# A nanobody against a CoA-binding protein

The surface this nanobody covers belongs to a CoA-binding protein from the Bacteroidota/Chlorobiota group. It is formed by two helical stretches, one near each end of the chain, and the neighboring loops.

Target sequence: MDLKSIFEKNKNIAVVGFSDKSYRDSFNIARYLKSKGFNVFGVNPRLKGMNIEGIQCYEKLEDIPEDIHIVNVFRNPECLVDLVNEVSKLKKKPNVIWTQLEVINPEAKKIAEERDFIYIENKCIFVEHRNISLN

Starting nanobody: QVQLVESGGGLVQPRGSLRLSCAASGFTIGFYTVSWYRQAPGKEREMVSTINNFDDSINYSDSVKGRFTISRDNAKNTVYLHMNSLKPEDTAVYYCNARLFRRNPWGQGTQVTVSS

Backbone model:
């Protein structure tokens, strides 16, 4: 499935590692996605219950009361295996696990692909979305 | 390899104009927040102008506002700094910086000298 189709079919995005600090990419990328018509949810235990610039924040993925289509990950690579296991246990599994630049874990990629997730690794979702929009 | 190359510096008379270029190779500059900085001898490096990659917003330092203009040409993979009404206090080495997540390349700098 190409990236254009992924964006057209998958509108509910959970940003794992979302930050309330305006100098952080996870903050700015979440705002960008919201401005482009996606439904964006923040996942960060420290922000549980807060609403940051219209982005509702939750402690865990399972706490989000909507079906999630894309899990966009801004966390340390060593957390990715546990994250893939967590995503696998969601009542409704997302289609896509998408890791940010330099968030690379070969074991997590193998596990996610074995479980039929679309696994996009080491790509900035802002860059990929903007590139499609510009072309 | 990722690289930024500044050019367009030189010697200019007061109230003169220059255009600096920041050309990117090995990456697409339009996806990065691009800033111009300058550093005069014995002084700290200071921000001059920024074009933000997320919303295309532009900021200028107070010292250059109204005189300098930042612009981007995606087809040439280049960011410009148009400098007008130059003053001796604008004399400095001008650096280009691009930022996206942990990627933060700097150029080598280009000298601008405004003589009296």
């Amino acid at each position: 499935m190409d990236l254009k189709s992924i964006f057209e079919k998958n509108k509910n995005i959970a940003v794992v590692g979302f930050s309330d600090k305006s100098y952080r990419d996870s903050f700015n990328i979440a705002r960008y996605l919201k401005s482009k018509g996606f439904n964006v949810f923040g996942v960060n235990p420290r922000l549980k219950g807060m609403n940051i610039e219209g982005i509702q924040c939750y402690e865990k993925l399972e706490d989000i009361p909507e079906d999630i289509h894309i899990v966009n990950v801004f966390r340390n690579p060593e957390c990715l295996v546990d994250l893939v296991n967590e995503v696998s246990k969601l009542k409704k599994k997302p289609n896509v696990i998408w890791t940010q630049l330099e968030v690379i874990n070969p074991e997590a990629k193998k596990i996610a692909e074995e479980r039929d997730f679309i696994y996009i690794e080491n790509k900035c979702i802002f860059v990929e979305h903007r590139n499609i929009s510009l072309n | 390899q990722v690289q930024l190359v500044e050019s367009g510096g030189g010697l200019v008379q007061p109230r003169g104009s220059l255009r600096l270029s920041c050309a990117a190779s090995g990456f697409t500059i339009g996806f990065y927040t691009v800033s111009w900085y300058r550093q005069a001898p014995g002084k700290e490096r200071e921000m001059v102008s920024t074009i933000n990659n997320f919303d295309d917003s532009i900021n200028y330092s107070d010292s250059v506002k109204g005189r300098f203009t930042i612009s981007r040409d995606n087809a040439k993979n280049t960011v410009y700094l148009h400098m007008n009404s130059l003053k001796p206090e604008d004399t400095a080495v001008y650096y280009c910086n691009a930022r996206l997540f942990r990627r933060n390349p700097w150029g080598q700098g280009t000298q601008v000298t405004v003589s009296s």

All structures and binding effects here are computed estimates that experiments would have to confirm. Each mutant is compared with the parent, the best design up to that point. Numbering is sequential along each chain, not by an antibody scheme.

## The CDR3 and CDR2 loops

What does Phe101→Ser do in the nanobody's CDR3, given that the starting design has no reliable pose from which to read contacts? It is predicted to impair binding. The mutant's placement is just as uncertain, so contacts offer no explanation.

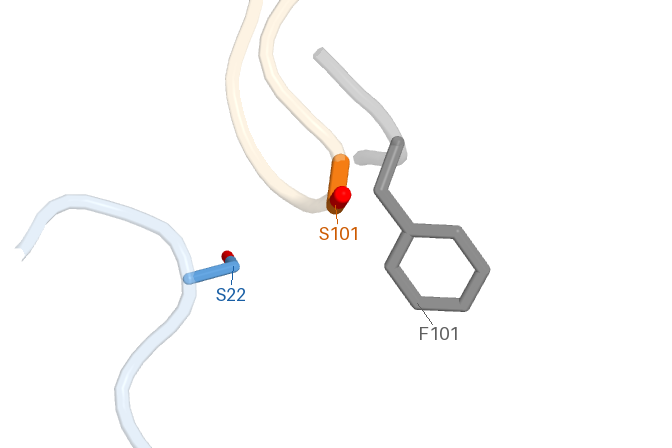
Phe101→Ser near target Ser22, with the old binder laid onto the new pose, the old side chain gray, the new one orange and target residues blue. Only one of the repeated predictions is pictured each time, with dashes for its possible hydrogen bonds; the text follows the consensus of the predictions, so the two can differ.

How do Asn53→Tyr and Phe54→Gln fare in CDR2, where neither old residue has an established partner? The pair is predicted to be deleterious. Again no dependable pose emerges to show why.

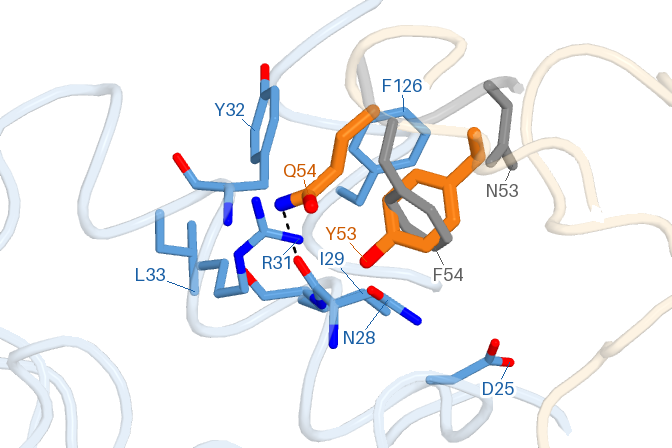
Asn53→Tyr and Phe54→Gln, with target Asn28, Ile29, Tyr32 and Phe126.

## CDR1 and CDR3

What about Gly30→Ile in CDR1 with Phe101→Leu, still without known contacts for the old residues? This mutant is expected to be a stronger binder and becomes the parent. It has a well-defined pose, in which Ile30 lies against target Arg130 and Leu134 and makes a backbone hydrogen bond to Arg130. The nanobody's Leu101 makes a backbone hydrogen bond to target Asp25 and nestles among the target's Asp25, Phe74, Leu101 and Cys124. Aliphatic side chains plausibly suit both largely nonpolar patches, but the credit cannot be divided.

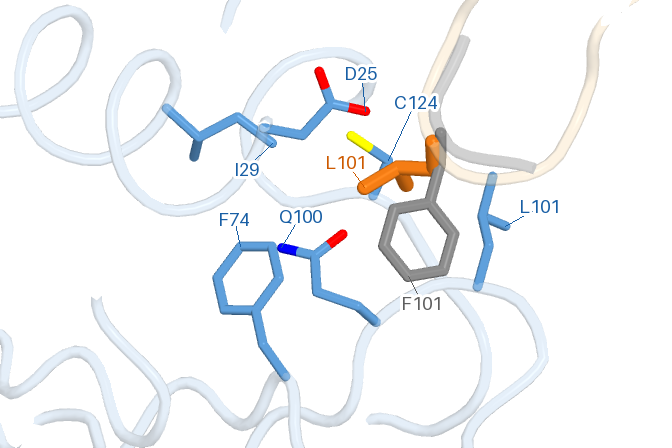
Phe101→Leu, with target Asp25, Phe74, Leu101 and Cys124.

What follows from Leu100→Pro and Leu101→Phe, when the first leucine touches target Phe126 and the second sits by target Asp25 and Phe74? The changes are predicted to impair binding greatly, and the pose becomes uncertain. Proline may distort CDR3, or the rigid phenyl ring may fit poorly where leucine sat.

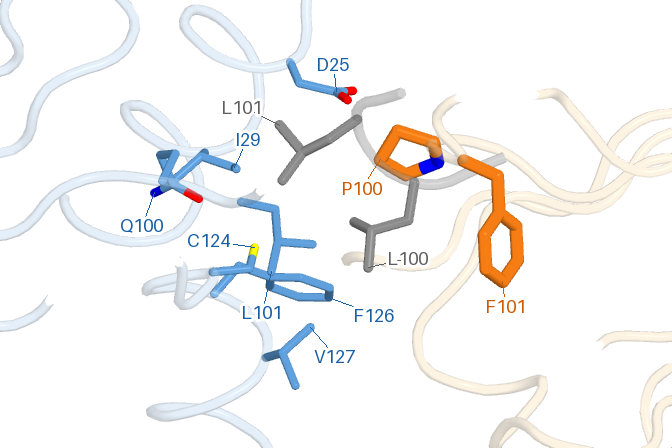
Leu100→Pro and Leu101→Phe laid onto the parent's pose, with target Asp25, Cys124 and Phe126.

Phe31 rests on target Val127, Arg130 and Asn131, while Arg99 has no steady partner, so what comes of Phe31→Val with Arg99→Tyr? A weaker binder is expected. Val31 touches target Phe126, Val127 and Arg130 but not Asn131, and Tyr99 finds no lasting contact. Although the nanobody's Asn74 now meets target Leu134, valine may cover the helix less well than a ring does.

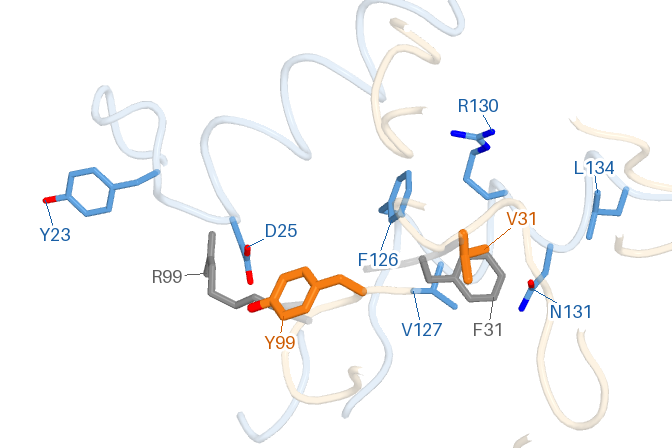
Phe31→Val and Arg99→Tyr, with target Asp25, Val127, Arg130 and Asn131.

## Across all three loops

What is the effect of Phe31→His, Asn53→Pro and Leu101→Gly? Phe31 lies on the helix around target Val127, Asn53 touches target Phe126 and bonds through its backbone to Arg130, and Leu101 sits by target Phe74. The combination is predicted to be strongly deleterious, with no trustworthy pose. Losing the leucine side chain is a plausible cause, though no change is isolated.

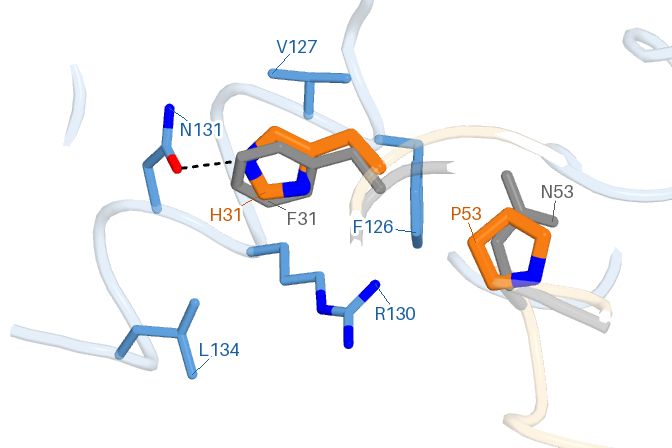
Phe31→His and Asn53→Pro, with target Phe126, Val127, Arg130 and Asn131.

How does Leu101→Gly fare alongside Ile30→Gly and Phe54→Tyr, given that Ile30 touches target Arg130 and Leu134, and Phe54 touches target Asn28, Ile29 and Phe126? This is expected to be a much weaker binder, and it cannot be placed with confidence. The glycines remove nonpolar surface and probably loosen their loops.

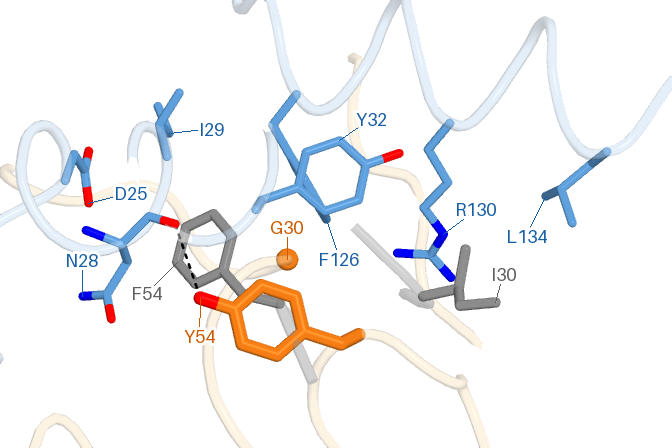
Ile30→Gly and Phe54→Tyr, with target Asn28, Ile29, Phe126, Arg130 and Leu134.

And if Ile30→Gly and Phe54→Tyr come with Leu101→Phe, putting a ring where leucine meets target Phe74 and Cys124? These changes are also predicted to impair binding severely. Positions 30 and 101 are back to their starting residues, which may explain why the pose is again undefined, though Tyr54 could contribute.

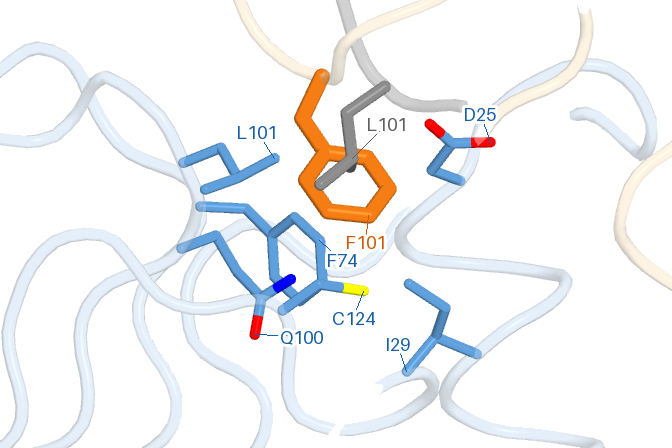
Leu101→Phe, with target Asp25, Phe74, Leu101 and Cys124.

What happens with Phe31→Tyr, Phe54→Trp and Leu101→Met, whose old side chains lie by target Asn131, Ile29 and Phe74, respectively? The set is predicted to improve binding, and all three changes are carried forward. Tyr31 keeps the earlier packing and adds a hydrogen bond to target Asn131. Trp54 hydrogen-bonds to target Asn28 and lies against Asn28, Arg31 and Tyr32. Met101 retains the backbone bond to target Asp25 and reaches Gln100 in place of Cys124. Rings with polar groups may suit these partly polar helices, but individual contributions are unknown.

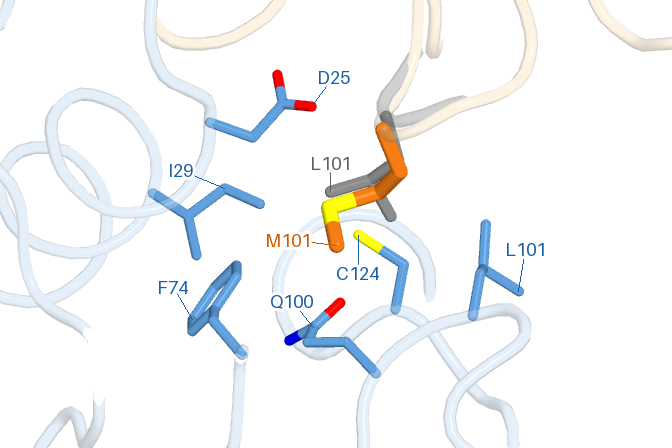
Leu101→Met, with target Asp25, Phe74, Gln100 and Leu101.

## Facing the Arg130 helix and Glu102

Ile30 and Asn53 bond through their backbones to target Arg130, and Tyr31 bonds to target Asn131, so what do Ile30→Ser, Tyr31→Phe and Asn53→Lys do? They are predicted to be highly deleterious, leaving no reliable pose. Phe31 was compatible with a defined pose earlier, so suspicion falls more on the smaller serine or on lysine's positive charge near Arg130.

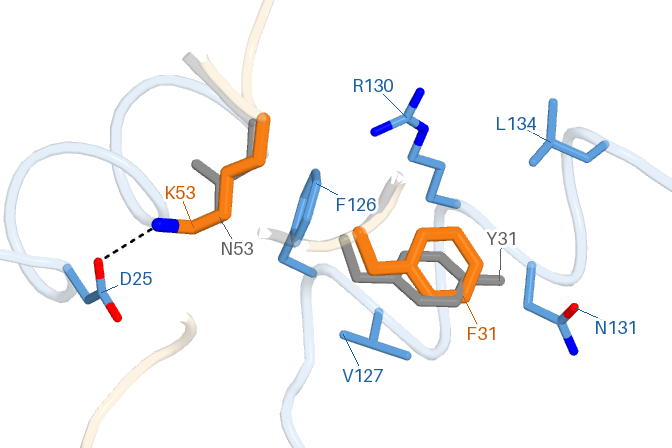
Tyr31→Phe and Asn53→Lys, with target Phe126, Arg130 and Asn131.

What about Tyr31→Leu, Leu100→Tyr and Arg102→Tyr? Tyr31 covers target Val127, Arg130 and Asn131, Leu100 touches the target's Leu101 and Val127, and Arg102 forms a salt bridge with target Glu102. A far weaker binder is expected, and its placement is unresolved. Leucine cannot supply the hydrogen bond, Tyr102 lacks the charge, and Tyr100 may crowd its neighbors; any of these could matter.

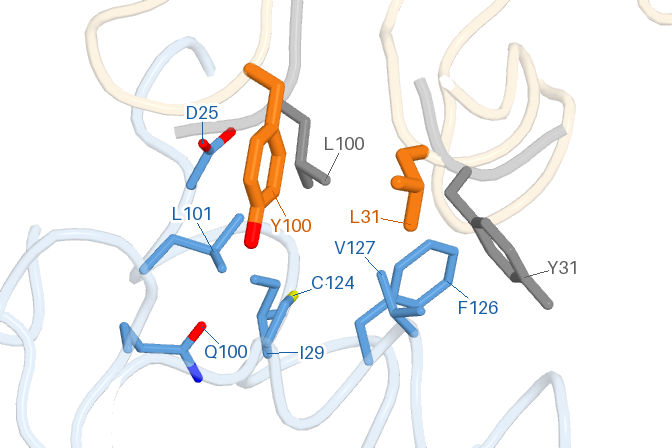
Tyr31→Leu and Leu100→Tyr, with the target's Leu101, Phe126 and Val127.

How does Tyr31→Arg fare alone, replacing the ring that rests on that helix and bonds to target Asn131? It is predicted to impair binding sharply, and no convincing pose remains. Arginine probably sacrifices the ring's packing while bringing a like charge close to target Arg130.

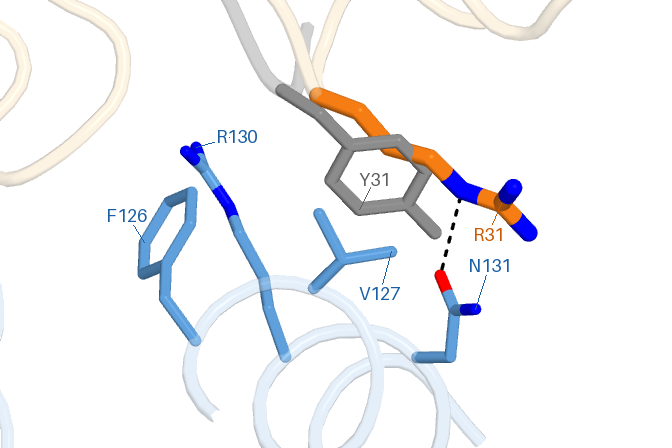
Tyr31→Arg, with target Phe126, Val127, Arg130 and Asn131.

What does Asn53→Pro do by itself, where asparagine touches target Phe126 and makes a backbone hydrogen bond to Arg130? It is predicted to be beneficial and enters the parent. Proline keeps both interactions, while Ile30 stops packing against target Arg130, so contacts do not explain the gain. Proline may steady CDR2 in a suitable shape. The earlier Pro53 mutant perhaps suffered from its other changes.

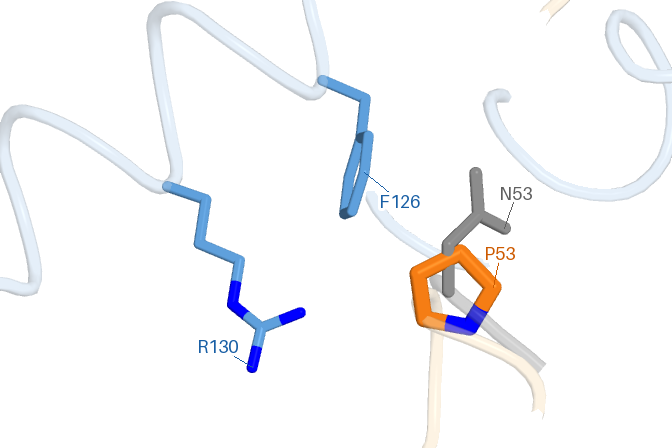
Asn53→Pro, with target Phe126 and Arg130.

What comes of Arg102→Lys, at the salt bridge to target Glu102? The change is predicted to be neutral, and arginine stays. Lysine still touches Glu102 without forming the bridge, suggesting that this exact pairing is dispensable, at least while the positive charge remains.

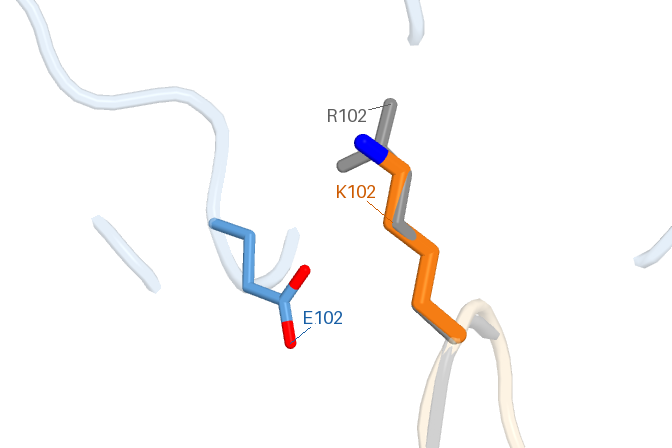
Arg102→Lys, with target Glu102.

How do Tyr31→Thr and Pro53→Val fare, when both old residues touch target Phe126 and Tyr31 also bonds to Asn131? The mutant is expected to be a much weaker binder. Thr31 still touches target Phe126, Val127 and Arg130 but loses the hydrogen bond, while Val53 keeps proline's contacts. Ile30 gains target Leu134, and Leu100 loses the target's Leu101. The shorter side chain at 31 or a less constrained CDR2 could be responsible.

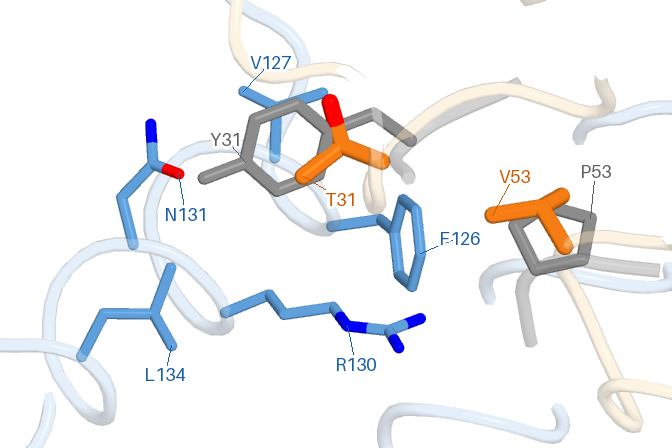
Tyr31→Thr and Pro53→Val, with target Phe126, Val127, Arg130 and Asn131.

## The whole interface

The best design carries Gly30→Ile, Phe31→Tyr, Asn53→Pro, Phe54→Trp and Phe101→Met. It has a confidently modelled interface and is expected to be a far stronger binder than the starting nanobody.

Final nanobody: QVQLVESGGGLVQPRGSLRLSCAASGFTIIYYTVSWYRQAPGKEREMVSTINPWDDSINYSDSVKGRFTISRDNAKNTVYLHMNSLKPEDTAVYYCNARLMRRNPWGQGTQVTVSS

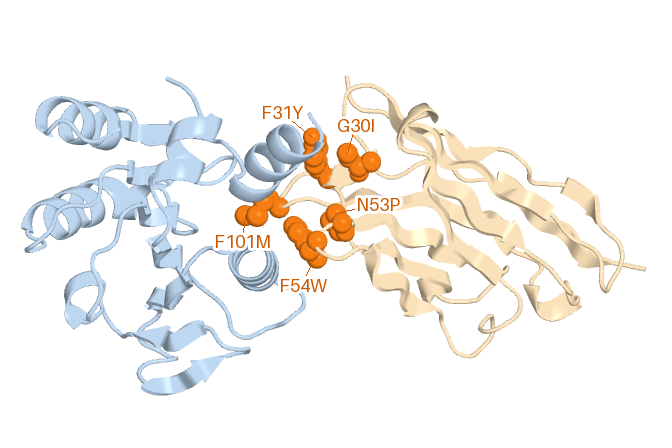
The final complex, with the target pale blue, the binder pale orange and side chains that differ from the start as orange spheres.

Along the target's Arg130 helix, the predictions favor tyrosine at nanobody position 31, providing both ring packing and a hydrogen bond to Asn131. They also favor Ile30 and Pro53, whose backbones bond to target Arg130, which additionally forms a salt bridge with the nanobody's Asp56. Position 54 suits a large aromatic, with Trp54 finally resting on target Asn28, Ile29 and Phe126.

In CDR3, the predictions favor a flexible nonpolar side chain, methionine or leucine, at 101 beside target Phe74. Leu100 and Arg103 lean on the target's Leu101, while Arg99 and Arg102 pair with target Asp25 and Glu102; lysine serves about equally at 102.

The clearest thing to avoid is arginine at 31, near target Arg130, which already has the nanobody's Arg72 close by. Small residues at 30 or 31, glycine or phenylalanine at 101, and proline or tyrosine at 100 also look unfavorable, though that evidence comes from combined changes.